Substitutions in a minibinder against the TrpR-like protein YerC/YecD

The target is the bacterial TrpR-like protein YerC/YecD, with this sequence: MNQKLKDEATDRLFEAILSLRSVDEAYAFFEDLCTVAELKSMAQRLHVAIMLRQGSTYTDICQTTGVSTATISRVNRSLEYGADGYKLALERLQSGGHIQLAGHTGKDPLTNENH

The starting design is a minibinder of 82 residues: GLGEFPSEELRREAARIYEYEARFIRKVLAEPGGNVTEKDAREMIKDMAEDLDVDEEDERLLIEVLAKELMKLVEEIRRAQQ

Co-folded model of the target and the binder:
Amino acid sequence: MNQKLKDEATDRLFEAILSLRSVDEAYAFFEDLCTVAELKSMAQRLHVAIMLRQGSTYTDICQTTGVSTATISRVNRSLEYGADGYKLALERLQSGGHIQLAGHTGKDPLTNENH
Amino acid sequence: GLGEFPSEELRREAARIYEYEARFIRKVLAEPGGNVTEKDAREMIKDMAEDLDVDEEDERLLIEVLAKELMKLVEEIRRAQQ
């Protein structure tokens, strides 16, 4: 957990988010909280994370989402070395039938491909 | 060969950034049609540097030194691929 983010106001934000009971309520809350650009950026990063876990190539991710290579690198770093927040969320989205992921288990990150 | 940095802490962070981004770049360039420009490399380093508690001068130095080193790697890989 990033200690820079930990405080009572941030905890309250997460408690408000956890209180939402449907996608419609999430749309309402986040439309009030965020600009359109902010929300689209967050959704775009999640889309990148999904595509990475599905085994999509970096080129396909750029073409599909329009994100920069730097964005892909950041999302990939979070998947491999982050707080496991993406892994948790993506597993739950798959279990709920919202997405399908490739059998992405224990695969070495970026280190063994180029000899 | 990462160049000179003003402190051991910055040098360790530079090495950590280089190691990750170099590994990522190798994966990108292994893909058919994969490409990494100098602009890409600079943005990748800036993104990682923003997670560090460094001043603007040290951030600029990280970007300048590491982008140069990463682009040397890109050119080396491209030459090996023909």

The site centres on a helical stretch of the target from Thr69 to Tyr81, which includes the positively charged Arg74 and Arg77, along with a neighbouring patch formed by Thr57, Tyr58 and Thr59. All structures and binding changes described here come from computation, and none from laboratory measurement.

The binder's first helix sets Phe24 against target Tyr58, Thr69, Ile72 and Ser73, and Tyr20 against target Arg77 and Tyr81. Glu31, in the following loop, reaches the patch around target Thr59. From the second helix, Asp47 and Asp51 pair with the two target arginines, while Asp40, Met44 and Met48 add packing. Each mutant is made from and compared with the working design, meaning the best one so far.

The first mutant changes binder Phe24 to Asn and is predicted to weaken binding greatly. Asn24 still touches target Tyr58 and forms hydrogen bonds to Tyr58 and Ser73, but the ring's packing against Thr69, Ile72 and Ser73 is gone. Binder Asp40 also loses contact with target Thr69. The new hydrogen bonds apparently cannot replace a broad nonpolar surface, so Phe24 stays.

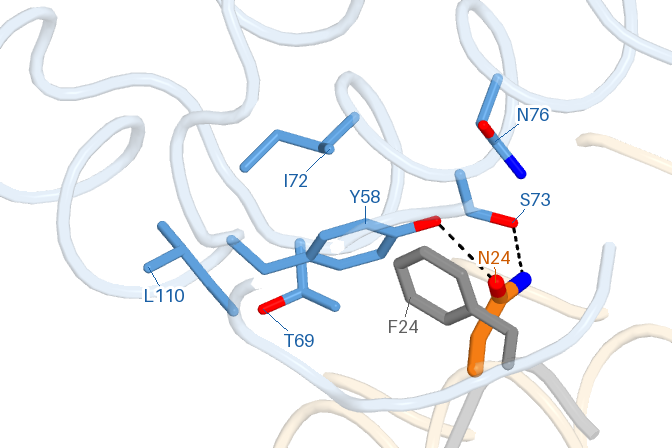
Binder Phe24 to Asn, with the old side chain in gray, the new one in orange, and target residues including Tyr58, Thr69, Ile72 and Ser73 in blue. Each close-up shows one of several predicted models, with close polar atoms joined by dashes; a bond that most other predictions lack is treated as absent in the text.

Tyr20 to Glu, a turn earlier on the binder's first helix, is expected to hurt. The tyrosine lies against target Arg77 and Tyr81 and hydrogen bonds to Asn76 and to the backbone of Ser73 and Arg77. Glutamate keeps only Arg77, now with a salt bridge, while binder Asp51 loses its own bridge to that arginine. One charge pair thus seems to replace another, at the cost of the tyrosine's other contacts.

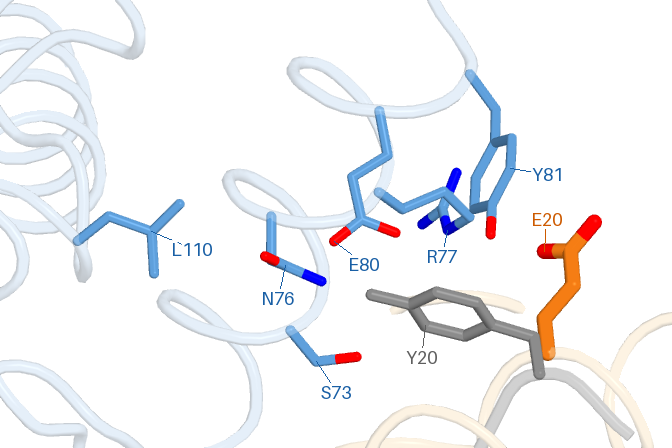
Binder Tyr20 to Glu, near target Ser73, Asn76, Arg77 and Tyr81.

For Glu31 to Lys in the binder's loop, the predicted effect is negative. Glu31 rests against target Thr57 and Tyr58 and hydrogen bonds to the Thr59 side chain and the backbone of Tyr58 and Thr59. Lysine makes no lasting contact. A carboxylate can accept hydrogen bonds from backbone NH groups and lysine's charged amine cannot, which probably explains the loss. A new backbone hydrogen bond from binder Leu52 to target Lys4 does not make up for it.

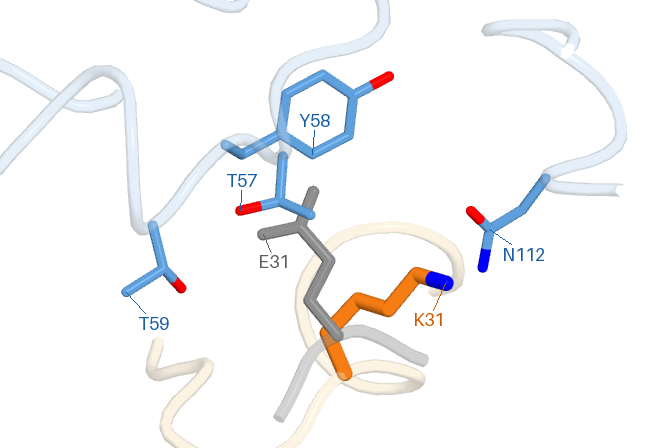
Binder Glu31 to Lys, beside target Thr57, Tyr58 and Thr59.

Changing the next loop residue, Pro32 to Thr, leaves predicted binding about the same. Both side chains only graze target Thr59, so there is little interaction to gain or lose. The working design keeps its proline.

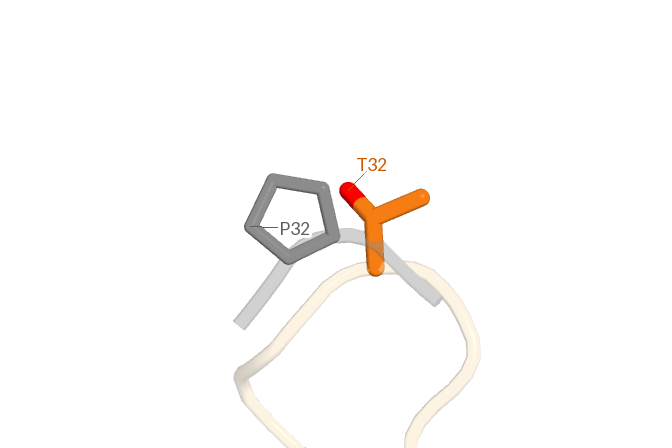
Binder Pro32 to Thr, with no target residue close enough to be drawn.

On the binder's second helix, Asp40 to Glu is essentially neutral in the calculation. Both acids sit against target Thr69, and the longer glutamate adds a hydrogen bond to it. That bond may do little more than replace one to water while restraining a flexible side chain. The substitution is not kept.

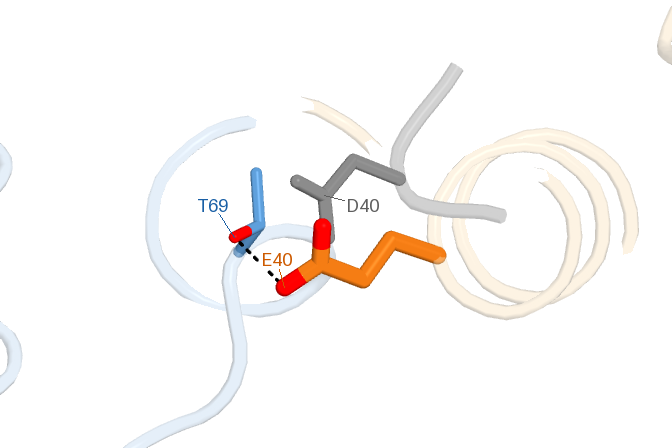
Binder Asp40 to Glu, next to target Thr69.

Arg23 to Phe, on the first helix, is expected neither to help nor to hurt. The binder's arginine hydrogen bonds to target Tyr81, whereas phenylalanine finds no stable partner. This suggests that the hydrogen bond is dispensable, and it shows that a ring placed near a target tyrosine will not necessarily stack on it.

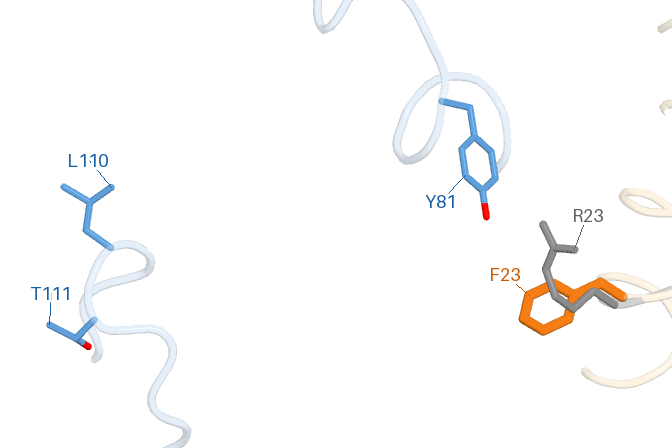
Binder Arg23 to Phe, with target Tyr81, Leu110 and Thr111.

With Val28 to Ile, computed binding hardly moves. Either branched side chain contacts target Tyr58 from the binder's first helix. The extra carbon reaches no new target residue, and binder Phe24 loses its contact with target Thr69, so there seems to be no useful space to fill here. Valine stays.

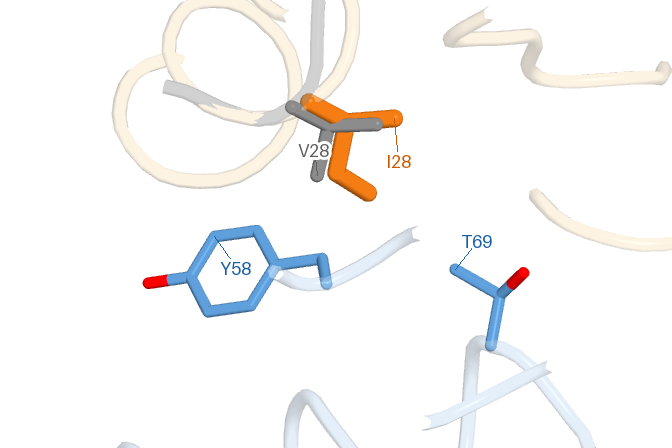
Binder Val28 to Ile, near target Tyr58 and Thr69.

Back at binder position 23, Arg23 to Ile has no appreciable predicted effect. Like phenylalanine, isoleucine gives up the hydrogen bond to target Tyr81 and forms nothing steady in its place. Two differently shaped replacements now suggest that this position contributes little, and neither is adopted.

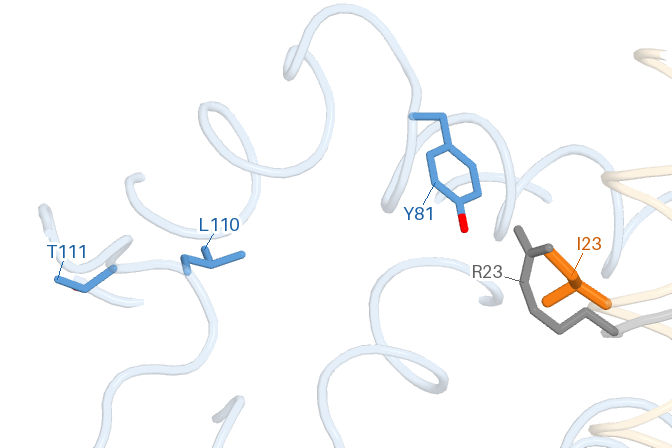
Binder Arg23 to Ile, with target Tyr81, Leu110 and Thr111.

Asp51 to Ser, on the binder's second helix, is predicted to bind about as well as the working design. The aspartate's salt bridges to target Arg74 and Arg77 disappear, and serine merely brushes target Lys4. Binder Asp47 also lets go of Arg74. Meanwhile, binder Glu43 gains a hydrogen bond to target Ser68 and a contact with Ala70. Those gains may offset the losses, or the salt bridges may be worth less than they appear. Asp51 is retained.

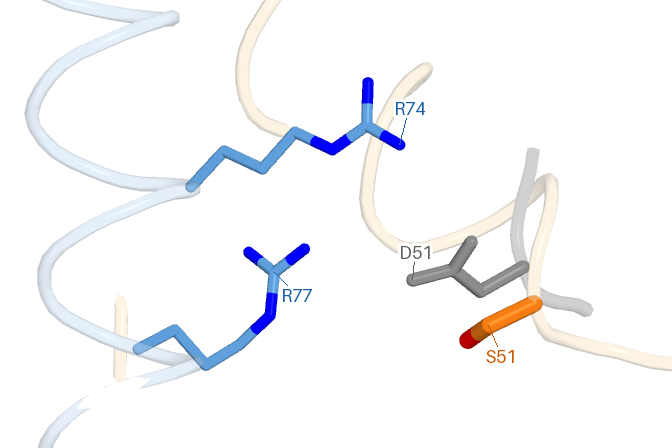
Binder Asp51 to Ser, facing target Arg74 and Arg77.

Phe24 to Ala is strongly disfavored by the calculation. Where the binder's ring spans target Tyr58, Thr69, Ile72 and Ser73, the methyl group only just reaches Tyr58 and Ser73, and binder Asp40 again parts from Thr69. Since alanine adds no polar group, the likely cause is the missing bulk of the ring.

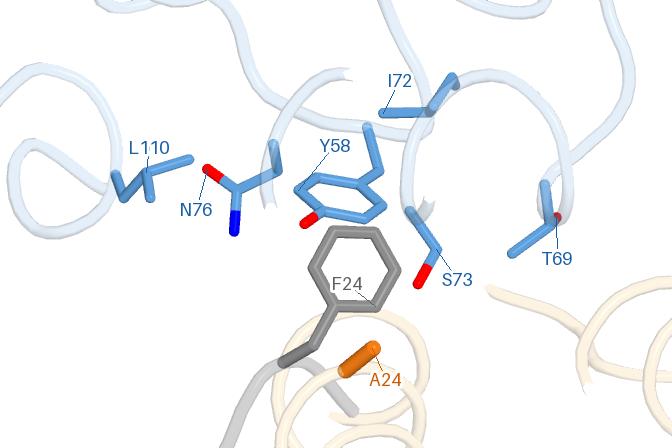
Binder Phe24 to Ala, among target Tyr58, Thr69, Ile72 and Ser73.

Binder Asp51 to Glu is expected to reduce affinity sharply. Aspartate bridges target Arg74 and Arg77, but the mutant cannot be placed on the target with confidence, so there are no reliable new contacts to explain the result. The charge is unchanged, and uncharged serine is tolerated here. One possibility is that the position accepts short side chains and has trouble with a longer one.

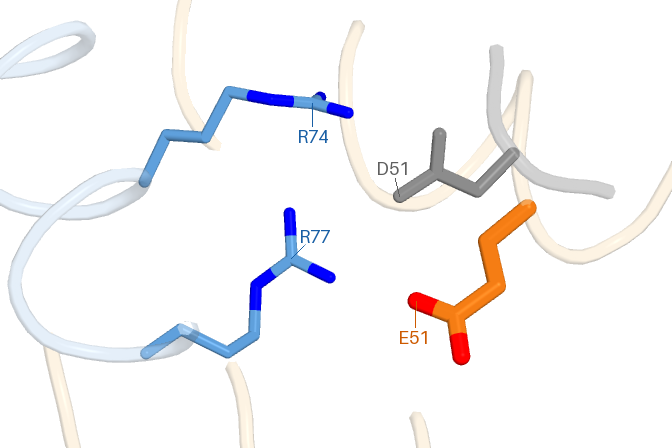
Binder Asp51 to Glu, with the mutant laid onto the working design's pose beside target Arg74 and Arg77.

The substitution Phe24 to Ser is predicted to weaken binding. Serine hydrogen bonds to target Ser73 but supplies none of the ring's packing, and the contact between binder Asp40 and target Thr69 is lost once more. The penalty is smaller than with asparagine or alanine, yet all three point to a need for a large nonpolar side chain. The starting sequence is still the working design.

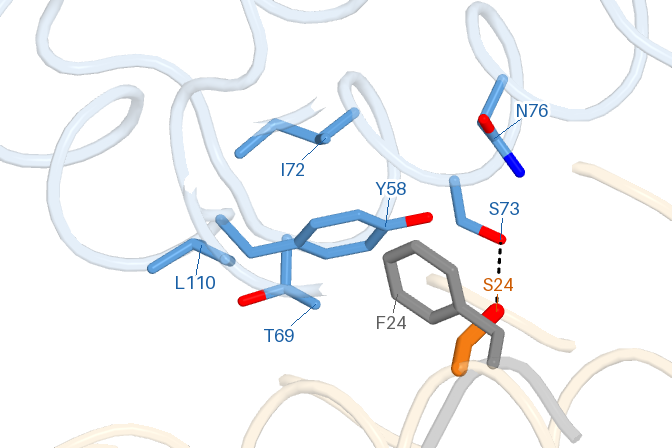
Binder Phe24 to Ser, among target Tyr58, Thr69, Ile72 and Ser73.

Gly34 to Ser, in the loop between the binder's first two helices, is favored by the calculation. Glycine makes only glancing contact with target Thr59 and serine has no persistent target contact, so the contacts do not explain the gain. Serine allows fewer backbone conformations than glycine and might steady the loop carrying Glu31, though that is conjecture. Ser34 joins the working design.

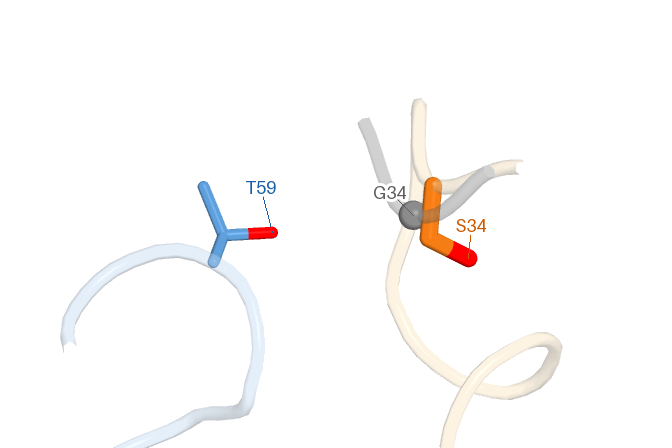
Binder Gly34 to Ser, near target Thr59.

On this new background, Glu31 to Ala has a large negative predicted effect. The binder loses its packing against target Thr57 and Tyr58 and its hydrogen bonds to Tyr58 and Thr59, and alanine replaces none of them. The lysine result alone could be blamed on charge reversal. Taken together, the two mutants suggest that the glutamate's own interactions are what matter, and it stays.

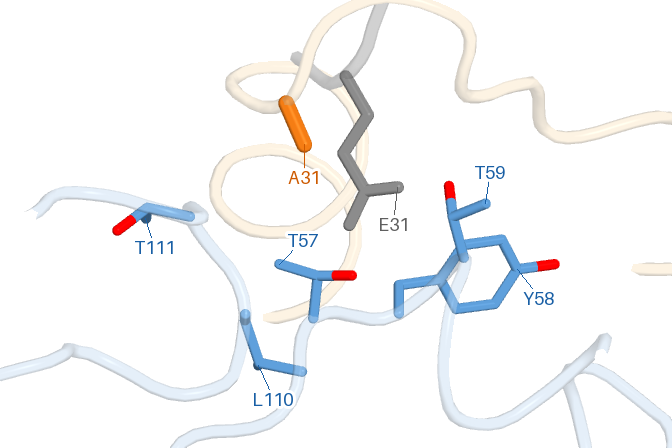
Binder Glu31 to Ala, beside target Thr57, Tyr58 and Thr59.

Lys27 to Gln, on the first helix, makes little difference to predicted affinity. In the current working design the lysine forms a salt bridge with target Glu80. Glutamine instead lies against target Tyr58 and hydrogen bonds to it, while binder Arg23 picks up a bridge to Glu80. The exchange looks roughly even, and Lys27 remains.

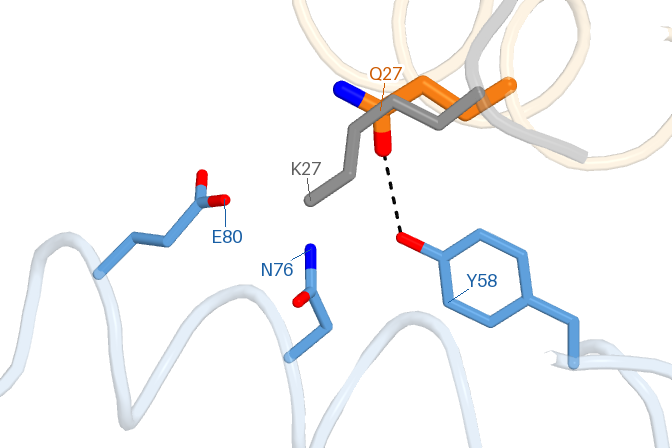
Binder Lys27 to Gln, with target Tyr58, Asn76 and Glu80.

Met48 to Phe, on the binder's second helix, is predicted to strengthen binding. Both residues press against target Arg77, so any explanation must go beyond which residues touch. A flat aromatic ring can make a cation–pi interaction with arginine, and it has less flexibility to lose than methionine. Either could contribute. Phe48 is carried forward alongside Ser34.

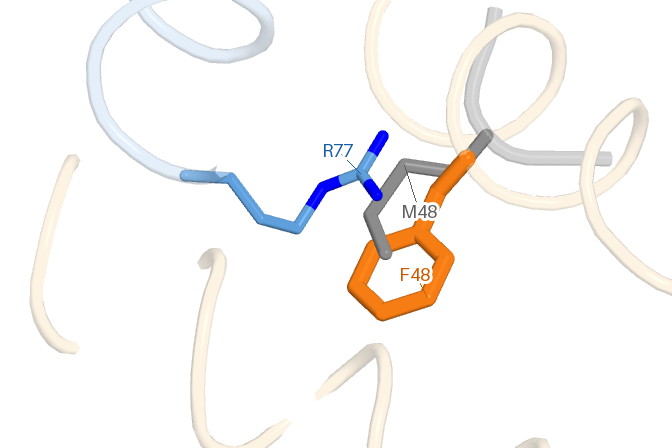
Binder Met48 to Phe, against target Arg77.

For Asp55 to Ser, in the loop after the binder's second helix, the prediction is about unchanged. Neither residue holds a contact with the target. Binder Asp47 loses its packing and salt bridge with target Arg74, as it does with Asp51 to Ser, again suggesting that this pairing can be spared. The substitution is left out.

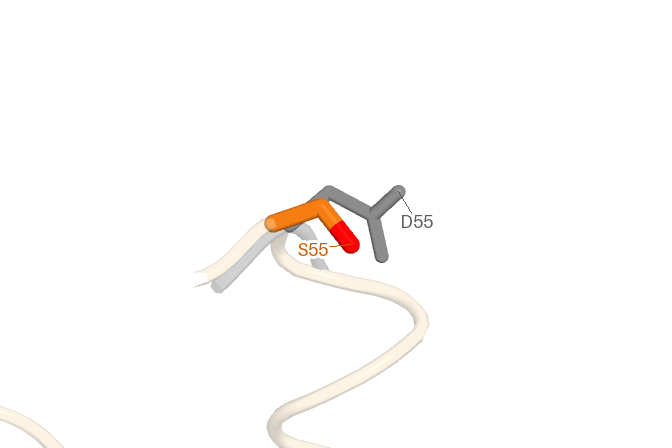
Binder Asp55 to Ser, with no target residue near enough to be shown.

The best design overall carries Gly34 to Ser and Met48 to Phe. It is predicted to bind better than the starting design, and its interface is modelled with confidence.

Its sequence is: GLGEFPSEELRREAARIYEYEARFIRKVLAEPGSNVTEKDAREMIKDFAEDLDVDEEDERLLIEVLAKELMKLVEEIRRAQQ

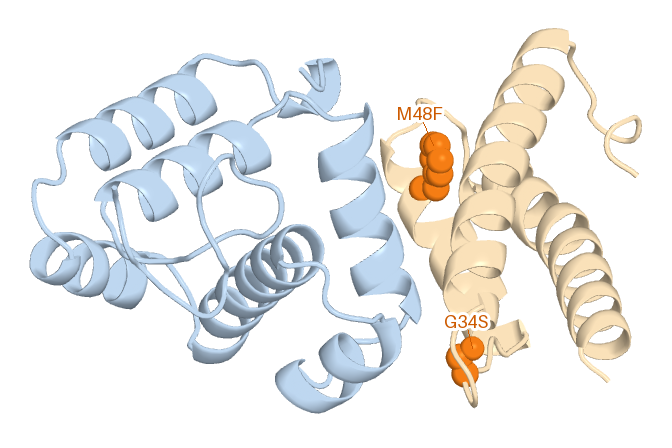
The whole final complex, with the target in pale blue, the binder in pale orange, and the side chains of Ser34 and Phe48 as orange spheres.

For this target, the predictions favor a binder anchored at positions 24, 31 and 20. Position 24 needs a large nonpolar side chain such as phenylalanine to cover the surface between target Tyr58 and Ser73. Position 31 calls for glutamate to accept hydrogen bonds at target Tyr58 and Thr59. At position 20, tyrosine combines packing against target Arg77 and Tyr81 with hydrogen bonds to the target helix. The calculation also prefers phenylalanine to methionine at binder position 48, against target Arg77, and serine to glycine at loop position 34.

The predictions argue against trading the rings at 20 and 24 for smaller side chains, even ones that gain a hydrogen bond or salt bridge, and against removing the carboxylate at 31. At position 51 they accept the short aspartate or serine but strongly disfavor glutamate. Binder positions 23, 27, 28, 32, 40 and 55 tolerate the substitutions tried, with no predicted gain.